# Shaping a nanobody around a glutamine on a DNA methyltransferase

A glutamine projects from a helix in the middle of this binding site, and all three CDR loops are close by. The target is a bacterial adenine-specific DNA methyltransferase, possibly just one domain of it, and the binder is a 126-residue nanobody. Every structure here is modeled and every binding outcome predicted, with nothing measured.

Target sequence: MKQQELTAKNLKSALWETLNEVRSGKMEPGQADSVASQAREILRTTNTQLRVAQQSKRPVAVDVINFAEK

Starting nanobody: QVQLQESGGGLVAAGGSLRLSCAASGNTSGLDIMGWYRQAPGKERELVASILYIGLTTYADSVKGRFTISRDNAKNTVYLAMASLKPEDTAVYYCAAGKFPGNLAGVRTPSGYDYWGQGTQVTVSS

Folding the sequences together gives this model.
């Protein structure tokens, strides 16, 4: 099992893998709901940080840039 | 209401390997993130590695390529496989867990974690 950094690209890949596991019966729907909830929290956090940076006229945090661009 | 119990620490020669385990018990729903921190005498507690429920990981630069974090979501257990150990890795290793922090930097920050274990000593002899 390959360990992947927290980036938007890897998040999409992990979500795709989760979808396939649910469809094939390899993952319980409750586990898939937990994955989806986590993905939602990551994206919500990222959006909140972007909005705060824009409204406060501060640079976007390096962690957010890395998440979005790597 | 969540308890974390570390195991697997000890004394090992440089170049050796150890595998740490941390089992979560209690109300374990919502453990979005689990990870390992370490603290050497006179130093601040620092991130070693963390892993999200979805499986995405973060490593400290100093351990990349030598340490591997993994988790078993069904067992609410996180593991740290440590290889090519160096005397500089000597520290108390703490398991940490919690909900996803309110910003991405929180993954690397002790305050981003809700629950902590009591720690397990890892000593690497030269």
């Amino acid at each position: 099992m390959k360990q992947q950094e927290l980036t938007a690209k890897n998040l999409k890949s992990a979500l795709w893998e989760t979808l396939n596991e649910v469809r094939s019966g390899k993952m319980e729907p409750g586990q898939a709901d937990s994955v989806a909830s986590q993905a939602r929290e990551i994206l919500r956090t990222t959006n909140t940080q972007l909005r705060v940076a824009q409204q406060s006229k501060r640079p976007v945090a390096v962690d957010v840039i890395n998440f979005a661009e790597k | 209401q969540v308890q974390l119990q570390e195991s697997g620490g000890g004394l090992v020669a440089a170049g050796g390997s150890l595998r740490l385990s941390c089992a979560a018990s209690g109300n374990t729903s919502g453990l979005d993130i689990m990870g390992w921190y370490r603290q050497a005498p006179g130093k601040e507690r620092e991130l070693v590695a963390s892993i999200l429920y979805i499986g995405l990981t973060t490593y400290a630069d100093s351990v990349k390529g030598r340490f591997t974090i993994s988790r078993d979501n069904a067992k609410n257990t996180v593991y740290l496989a440590m290889a090519s150990l160096k005397p500089e890795d000597t520290a108390v290793y703490y398991c940490a867990a919690g909900k996803f922090p309110g910003n991405l930097a929180g993954v690397r920050t002790p305050s981003g974690y809700d629950y902590w274990g009591q720690g397990t000593q890892v000593t690497v002899s030269s």

Numbering is sequential along each chain, with no antibody scheme. That glutamine is the target's Gln38, and it hydrogen-bonds to the backbone of the nanobody's Asp32, Tyr53 and Ile54. CDR2 also reaches the target's N-terminal loop, while CDR3 lies along the helix from Glu41 to Gln49. Each variant is built on and compared with the template, the best design so far.

## The CDR2 and CDR3 contact surfaces

Pro101Gln, in CDR3, brings a predicted loss of affinity. Proline only grazes the target's Thr45, whereas the new residue hydrogen-bonds to it through the backbone. But the nanobody's Phe100 loses Glu41 and Thr45, and its Asn103 loses Gln49. That lost packing seems to outweigh both the bond and a new contact between Leu104 and the target's Leu6.

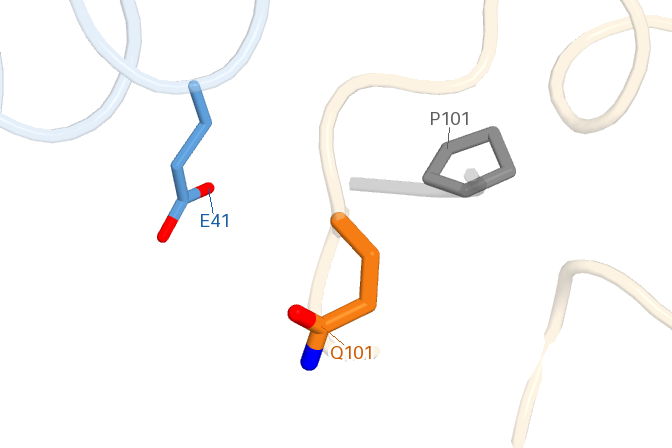
Pro101Gln near Glu41, with the old side chain gray, the new one orange and target residues blue, as in all the close-ups. Dashes in these pictures mark polar contacts in a single prediction; the text counts only contacts that most of the models share.

Tyr53Trp, in CDR2, is predicted to be strongly unfavorable for binding. Tyrosine rests against the target's Ser34 and Val35, while tryptophan yields no reliable model of the complex. The larger ring system may not fit against this helix.

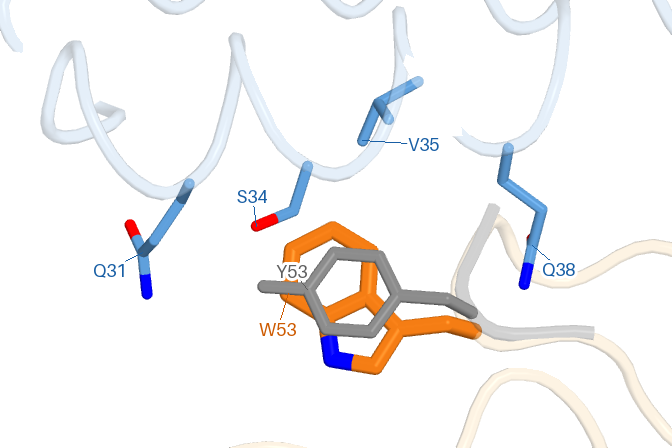
Tyr53Trp beside the target's Gln31, Ser34, Val35 and Gln38.

The Asn103Leu substitution in CDR3 compromises modeled affinity. Both side chains lie against the target's Gln49, so the contacts don't explain the drop, though a polar neighbor plausibly offers leucine little.

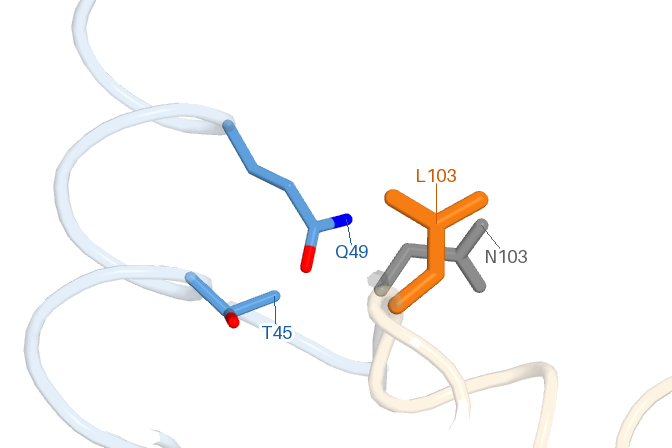
Asn103Leu with the target's Thr45 and Gln49.

For Gly55Val, in CDR2, the prediction is a large loss of affinity. Glycine just brushes the target's Gln4, and the valine variant finds no dependable placement. The loop may need glycine's small size or its freedom of backbone angles.

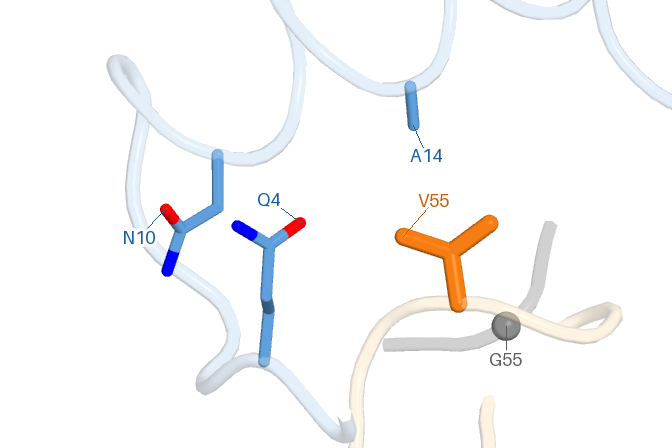
Gly55Val laid onto the earlier design's pose, near the target's Gln4, Asn10 and Ala14.

Phe100Pro, in CDR3, is expected to be very unfavorable. The phenyl ring spans the target's Leu6, Glu41, Ile42 and Thr45, and with proline the binding mode becomes uncertain. Proline has far less reach and also constrains the backbone, and either could be responsible.

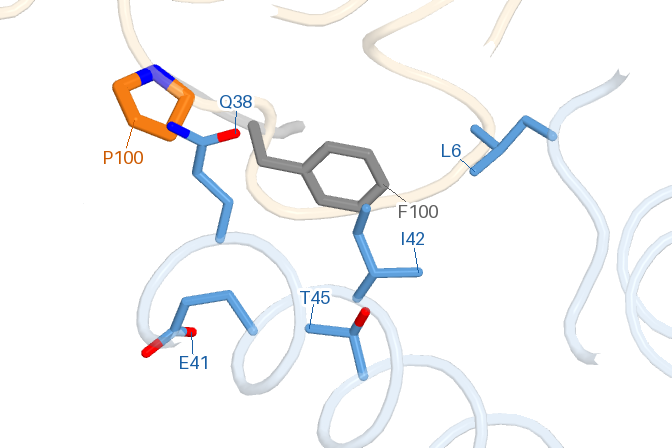
Phe100Pro among the target's Leu6, Gln38, Glu41, Ile42 and Thr45.

The Leu104Phe substitution, further along CDR3, lowers predicted affinity. Leucine nestles against the target's Asp63, Val64 and Phe67, and its backbone bonds to Gln49. Phenylalanine gives no trustworthy pose, suggesting that shape matters here as well as hydrophobicity.

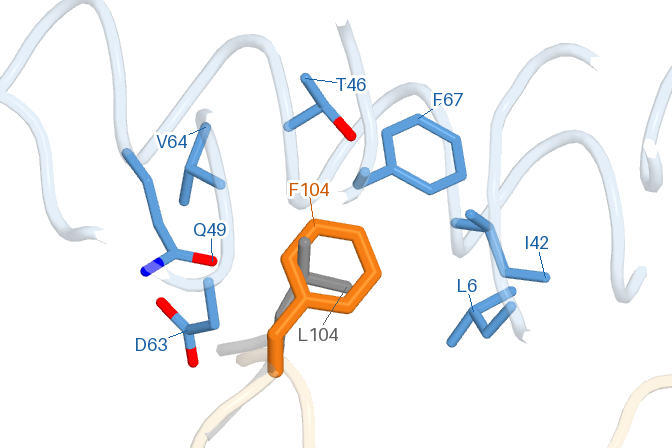
Leu104Phe with target residues including Gln49, Asp63, Val64 and Phe67.

Leu56Phe, Phe100Tyr and Asn103Ile together produce a steep predicted loss. In the template, CDR2's Leu56 sits among the target's Gln4, Leu6, Asn10 and Leu11, while the other two hold the helix from CDR3. The variant cannot be placed with confidence, and no single substitution can be blamed.

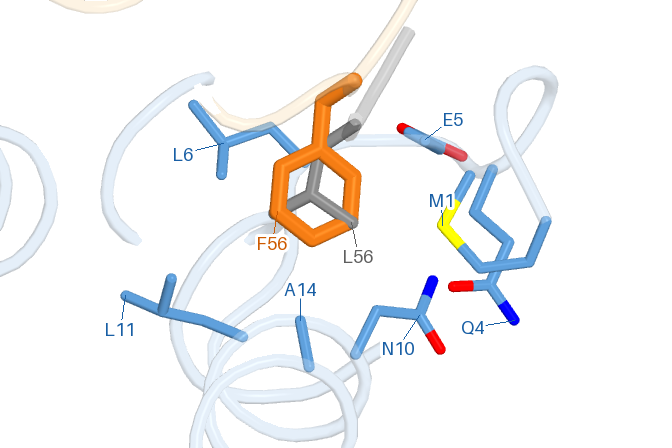
Leu56Phe near the target's Gln4, Leu6, Asn10 and Leu11.

Leu52Phe, in CDR2, is computed to be highly unfavorable. Leucine contacts the target's Leu6 and Gln38, and the phenylalanine variant has no convincing pose. In this template, the ring may be short of room.

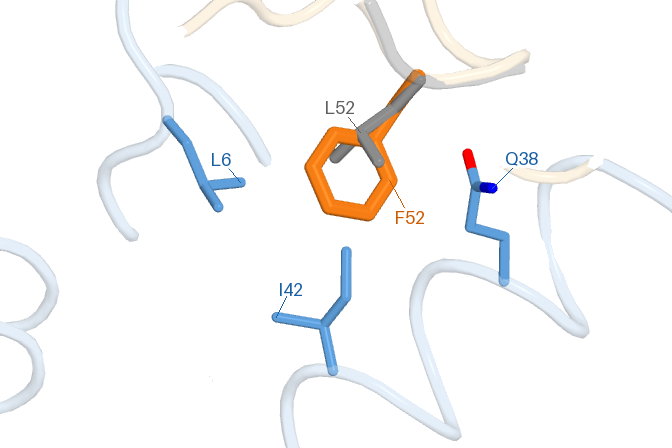
Leu52Phe beside the target's Leu6, Gln38 and Ile42.

## Around Gln38 and Thr45

Combining Asp32Asn, Thr58Ile and Thr109Arg, one in each CDR, severely compromises predicted affinity. Asp32 has its backbone bond to the target's Gln38, while neither threonine makes steady contact. No reliable complex emerges, and the cause cannot be assigned.

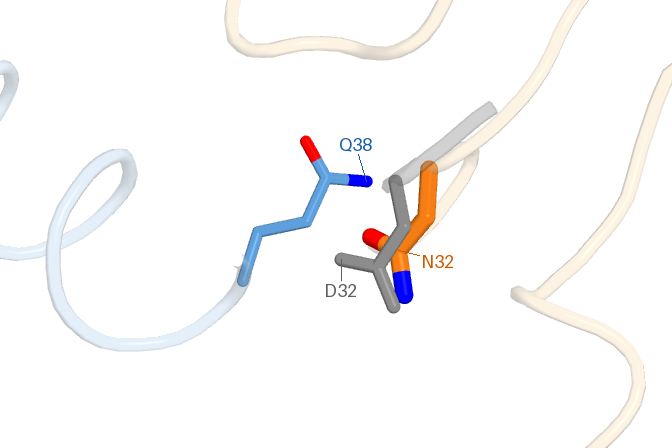
Asp32Asn next to the target's Gln38.

With Gly102His, in CDR3, the predicted outcome is a gain of affinity. Histidine, like glycine, only skims the target's Thr45, and the nanobody's Phe100 loses touch with Glu41, so the contacts don't account for the gain. Replacing a flexible glycine might steady the loop. This variant becomes the template.

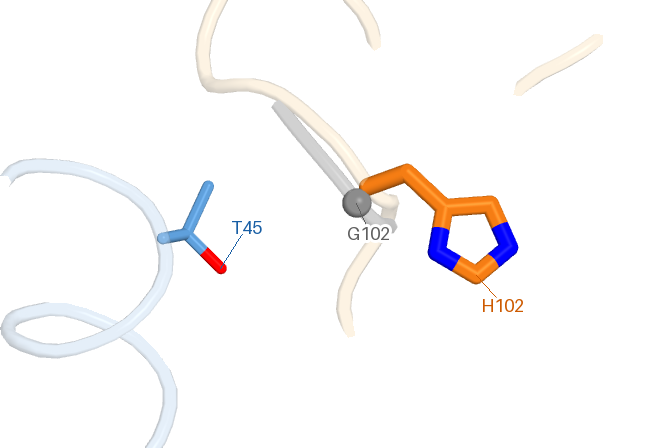
Gly102His near the target's Thr45.

Asp32Asn alone is unfavorable for modeled binding. The backbone bond to the target's Gln38 gives way to a hydrogen bond with Gln31. The nanobody's Tyr53 also shifts to Gln31, giving up Ser34 and its own bond to Gln38, and Ile54 loses Leu15. New contacts from Thr57 to Leu6 and from Pro101 to Gln38 apparently do not compensate.

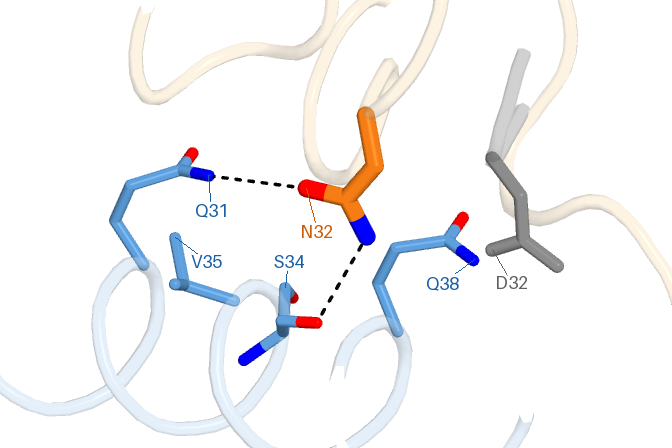
Asp32Asn with the target's Gln31, Ser34, Val35 and Gln38.

The combination of Ile54Leu, Leu56Thr and Phe100Leu sharply reduces expected affinity. Ile54 normally fits among the target's Ala14, Leu15, Val35 and Gln38, and the other two both touch Leu6. The variant has no credible pose. Reshaping or shrinking these hydrophobic anchors probably costs packing, though their effects cannot be separated.

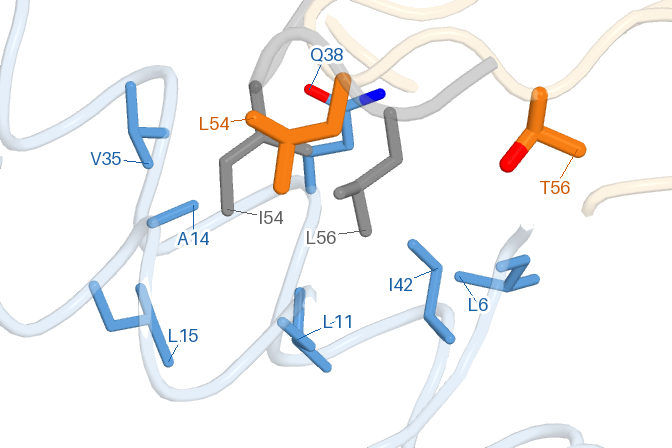
Ile54Leu and Leu56Thr among target residues including Leu6, Leu11, Ala14, Val35 and Gln38.

Pro101Val brings a large predicted loss. Proline makes only glancing contact with the target's Thr45, yet valine leaves the placement unresolved. Since glutamine also fares poorly, proline may be holding CDR3 in a shape this template needs.

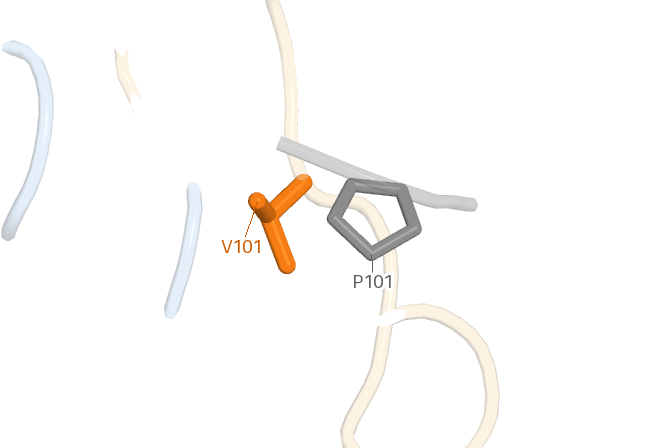
Pro101Val laid onto the earlier design's pose, with no target residue close enough to draw.

## The N-terminal loop and the neighboring helices

Asp32Asn, Thr57Tyr and Pro101Val together are predicted to be favorable for binding. Thr57, in CDR2, hydrogen-bonds to the backbone of the target's Gln4. Tyr57 lies along Gln3, Gln4 and Glu5 and pairs backbone to backbone with both Gln4 and Leu6, much as β-strands do. Asn32 now bonds to Ser34 and leans on Gln38, and Val101's backbone bonds to Gln38.

The whole pose shifts. The nanobody's Gly55 joins the backbone pairing at Gln4 and Ile51 reaches Gln3, while Leu52 draws away from Leu6 and Tyr53 trades Ser34 and its Gln38 bond for Gln31. Two of these substitutions lower predicted affinity on their own, so their effects seem to depend on context. Tyr57 is never tested alone and cannot take sole credit. All three are carried into the new template.

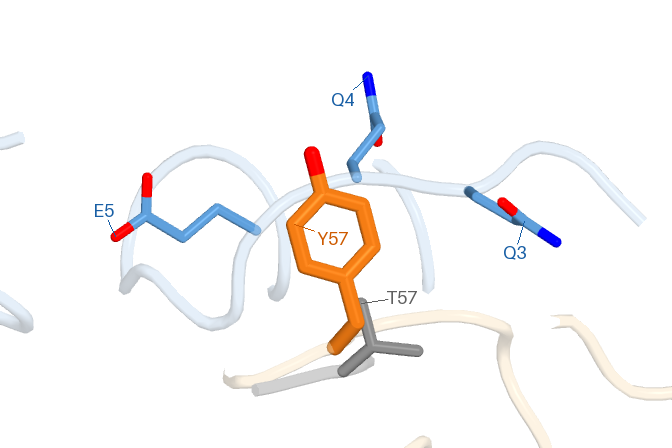
Thr57Tyr alongside the target's Gln3, Gln4 and Glu5.

The Asn103Ser substitution spares predicted affinity. In the shifted pose, asparagine rests on the target's Thr45, and serine does the same, while the nanobody's Leu104 picks up Leu6. A smaller polar side chain seems sufficient, but the template keeps asparagine.

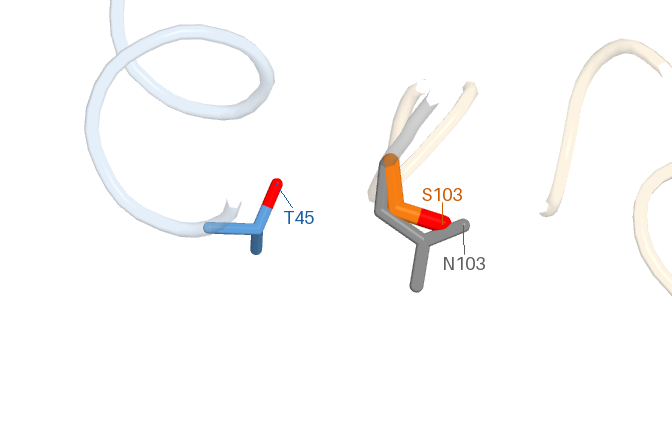
Asn103Ser beside the target's Thr45.

For Val107Thr, in CDR3, the model gives essentially no change in affinity. These similarly shaped residues both sit at the fringe of the target's Leu6, and Leu104 again gains contact with it. The template keeps valine.

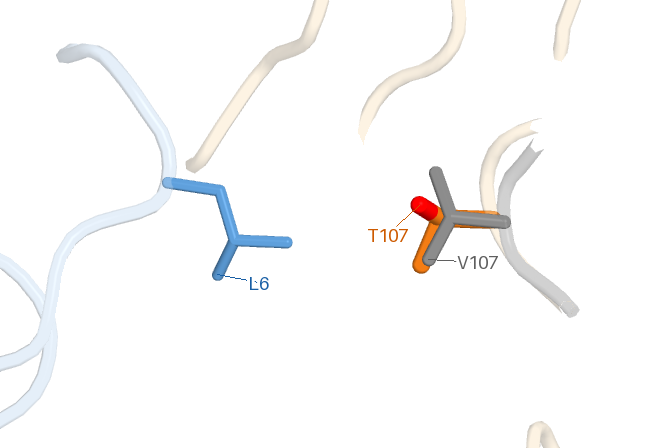
Val107Thr near the target's Leu6.

Gly30Asp, in CDR1, is predicted to be roughly neutral for binding. Glycine grazes the target's Gln31 and Ser34, and aspartate only Ser34. The charge is probably tolerated because this edge is exposed to water. It is not carried forward.

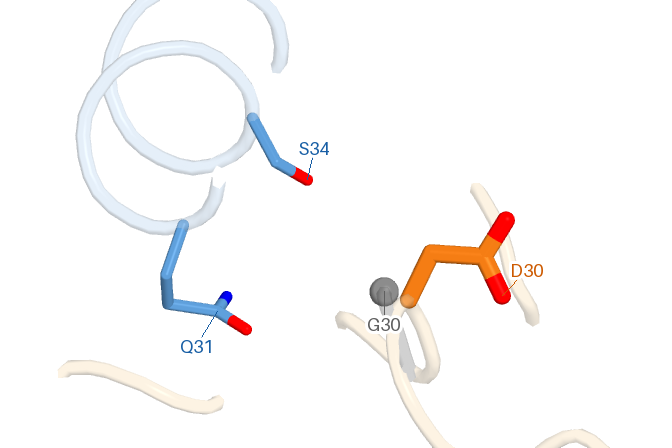
Gly30Asp with the target's Gln31 and Ser34.

Making Gly30Asn, Leu56Phe and Phe100Thr at once badly compromises modeled affinity. Gly30 is peripheral, but Leu56 is surrounded by the target's Gln4, Leu6, Asn10, Leu11 and Ala14, and Phe100 now covers Ser37, Gln38 and Glu41. No dependable pose results. Crowding at position 56 and lost coverage at 100 are both plausible causes.

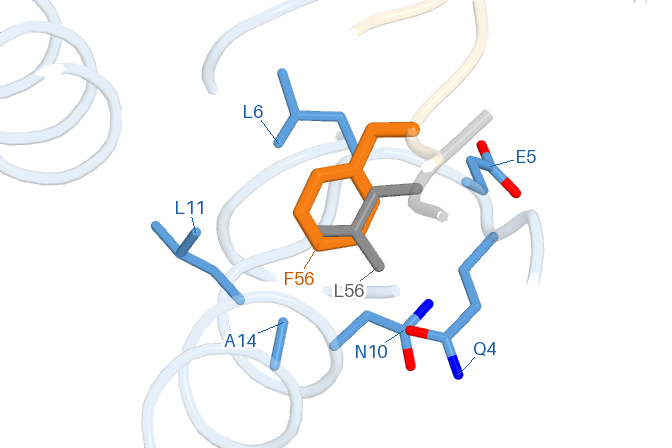
Leu56Phe among the target's Gln4, Glu5, Leu6, Asn10, Leu11 and Ala14.

Leu52Phe on this template brings a predicted gain of affinity. Leucine now hardly reaches the target's Leu6 and Ile42, whereas phenylalanine settles against Leu6 and Gln38. The shift in pose appears to have opened a gap for a ring that was poorly tolerated before. The substitution is kept.

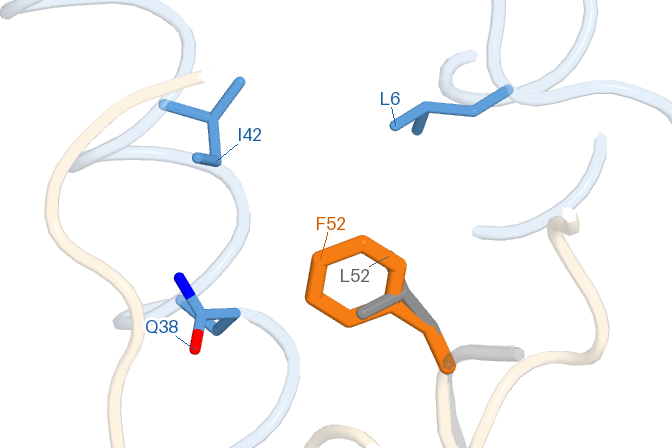
Leu52Phe with the target's Leu6, Gln38 and Ile42.

## The assembled interface

That variant is the best overall, carrying Asp32Asn, Leu52Phe, Thr57Tyr, Pro101Val and Gly102His. It is predicted to bind far better than the starting nanobody, with a confidently modeled interface.

Final nanobody: QVQLQESGGGLVAAGGSLRLSCAASGNTSGLNIMGWYRQAPGKERELVASIFYIGLYTYADSVKGRFTISRDNAKNTVYLAMASLKPEDTAVYYCAAGKFVHNLAGVRTPSGYDYWGQGTQVTVSS

Here His102 hydrogen-bonds to the target's Glu41 and, through its backbone, to Thr45. One possible liability is the framework's Lys64, which sits near the like-charged Lys70 of the target.

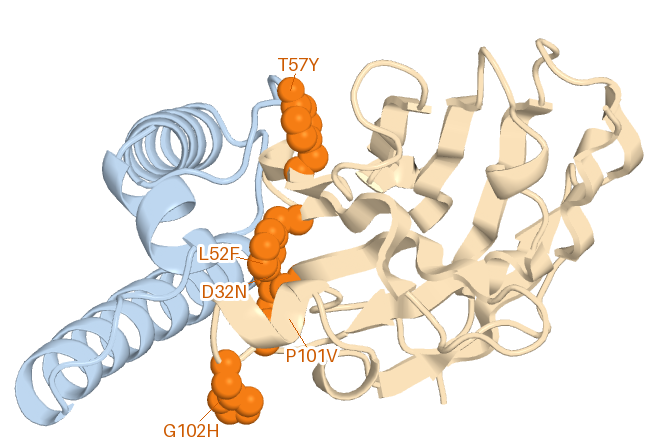
The whole final complex, with the target pale blue, the nanobody pale orange and side chains that differ from the start as orange spheres.

## What this target wants

The predictions favor a CDR2 that pairs its backbone with the target's Gln4 and Leu6, with glycine at 55 and tyrosine at 57. Around the target's Gln38, they favor Asn32 and Val101 when introduced together with Tyr57, and Phe52 once the pose has shifted. Histidine is preferred to glycine at 102, beside the target's Glu41 and Thr45.

The best models keep their other anchors: Tyr53 against the helix, branched aliphatic Ile54 and Leu56 near the target's Ala14, aromatic Phe100 over Gln38 and Glu41, and Leu104 against Val64 and Phe67. Position 103 appears to suit a small polar residue, while 30 and 107 tolerate the polar substitutions tried.

The predictions argue against extra bulk at 53, 55 and 104, leucine at 103, proline at 100, and changing 32 or 101 in isolation. Every variant that replaces Leu56 also fares badly, though always alongside a change to Phe100. A side chain's fit here seems to depend on the pose, so a rejected substitution can deserve another try after the interface moves.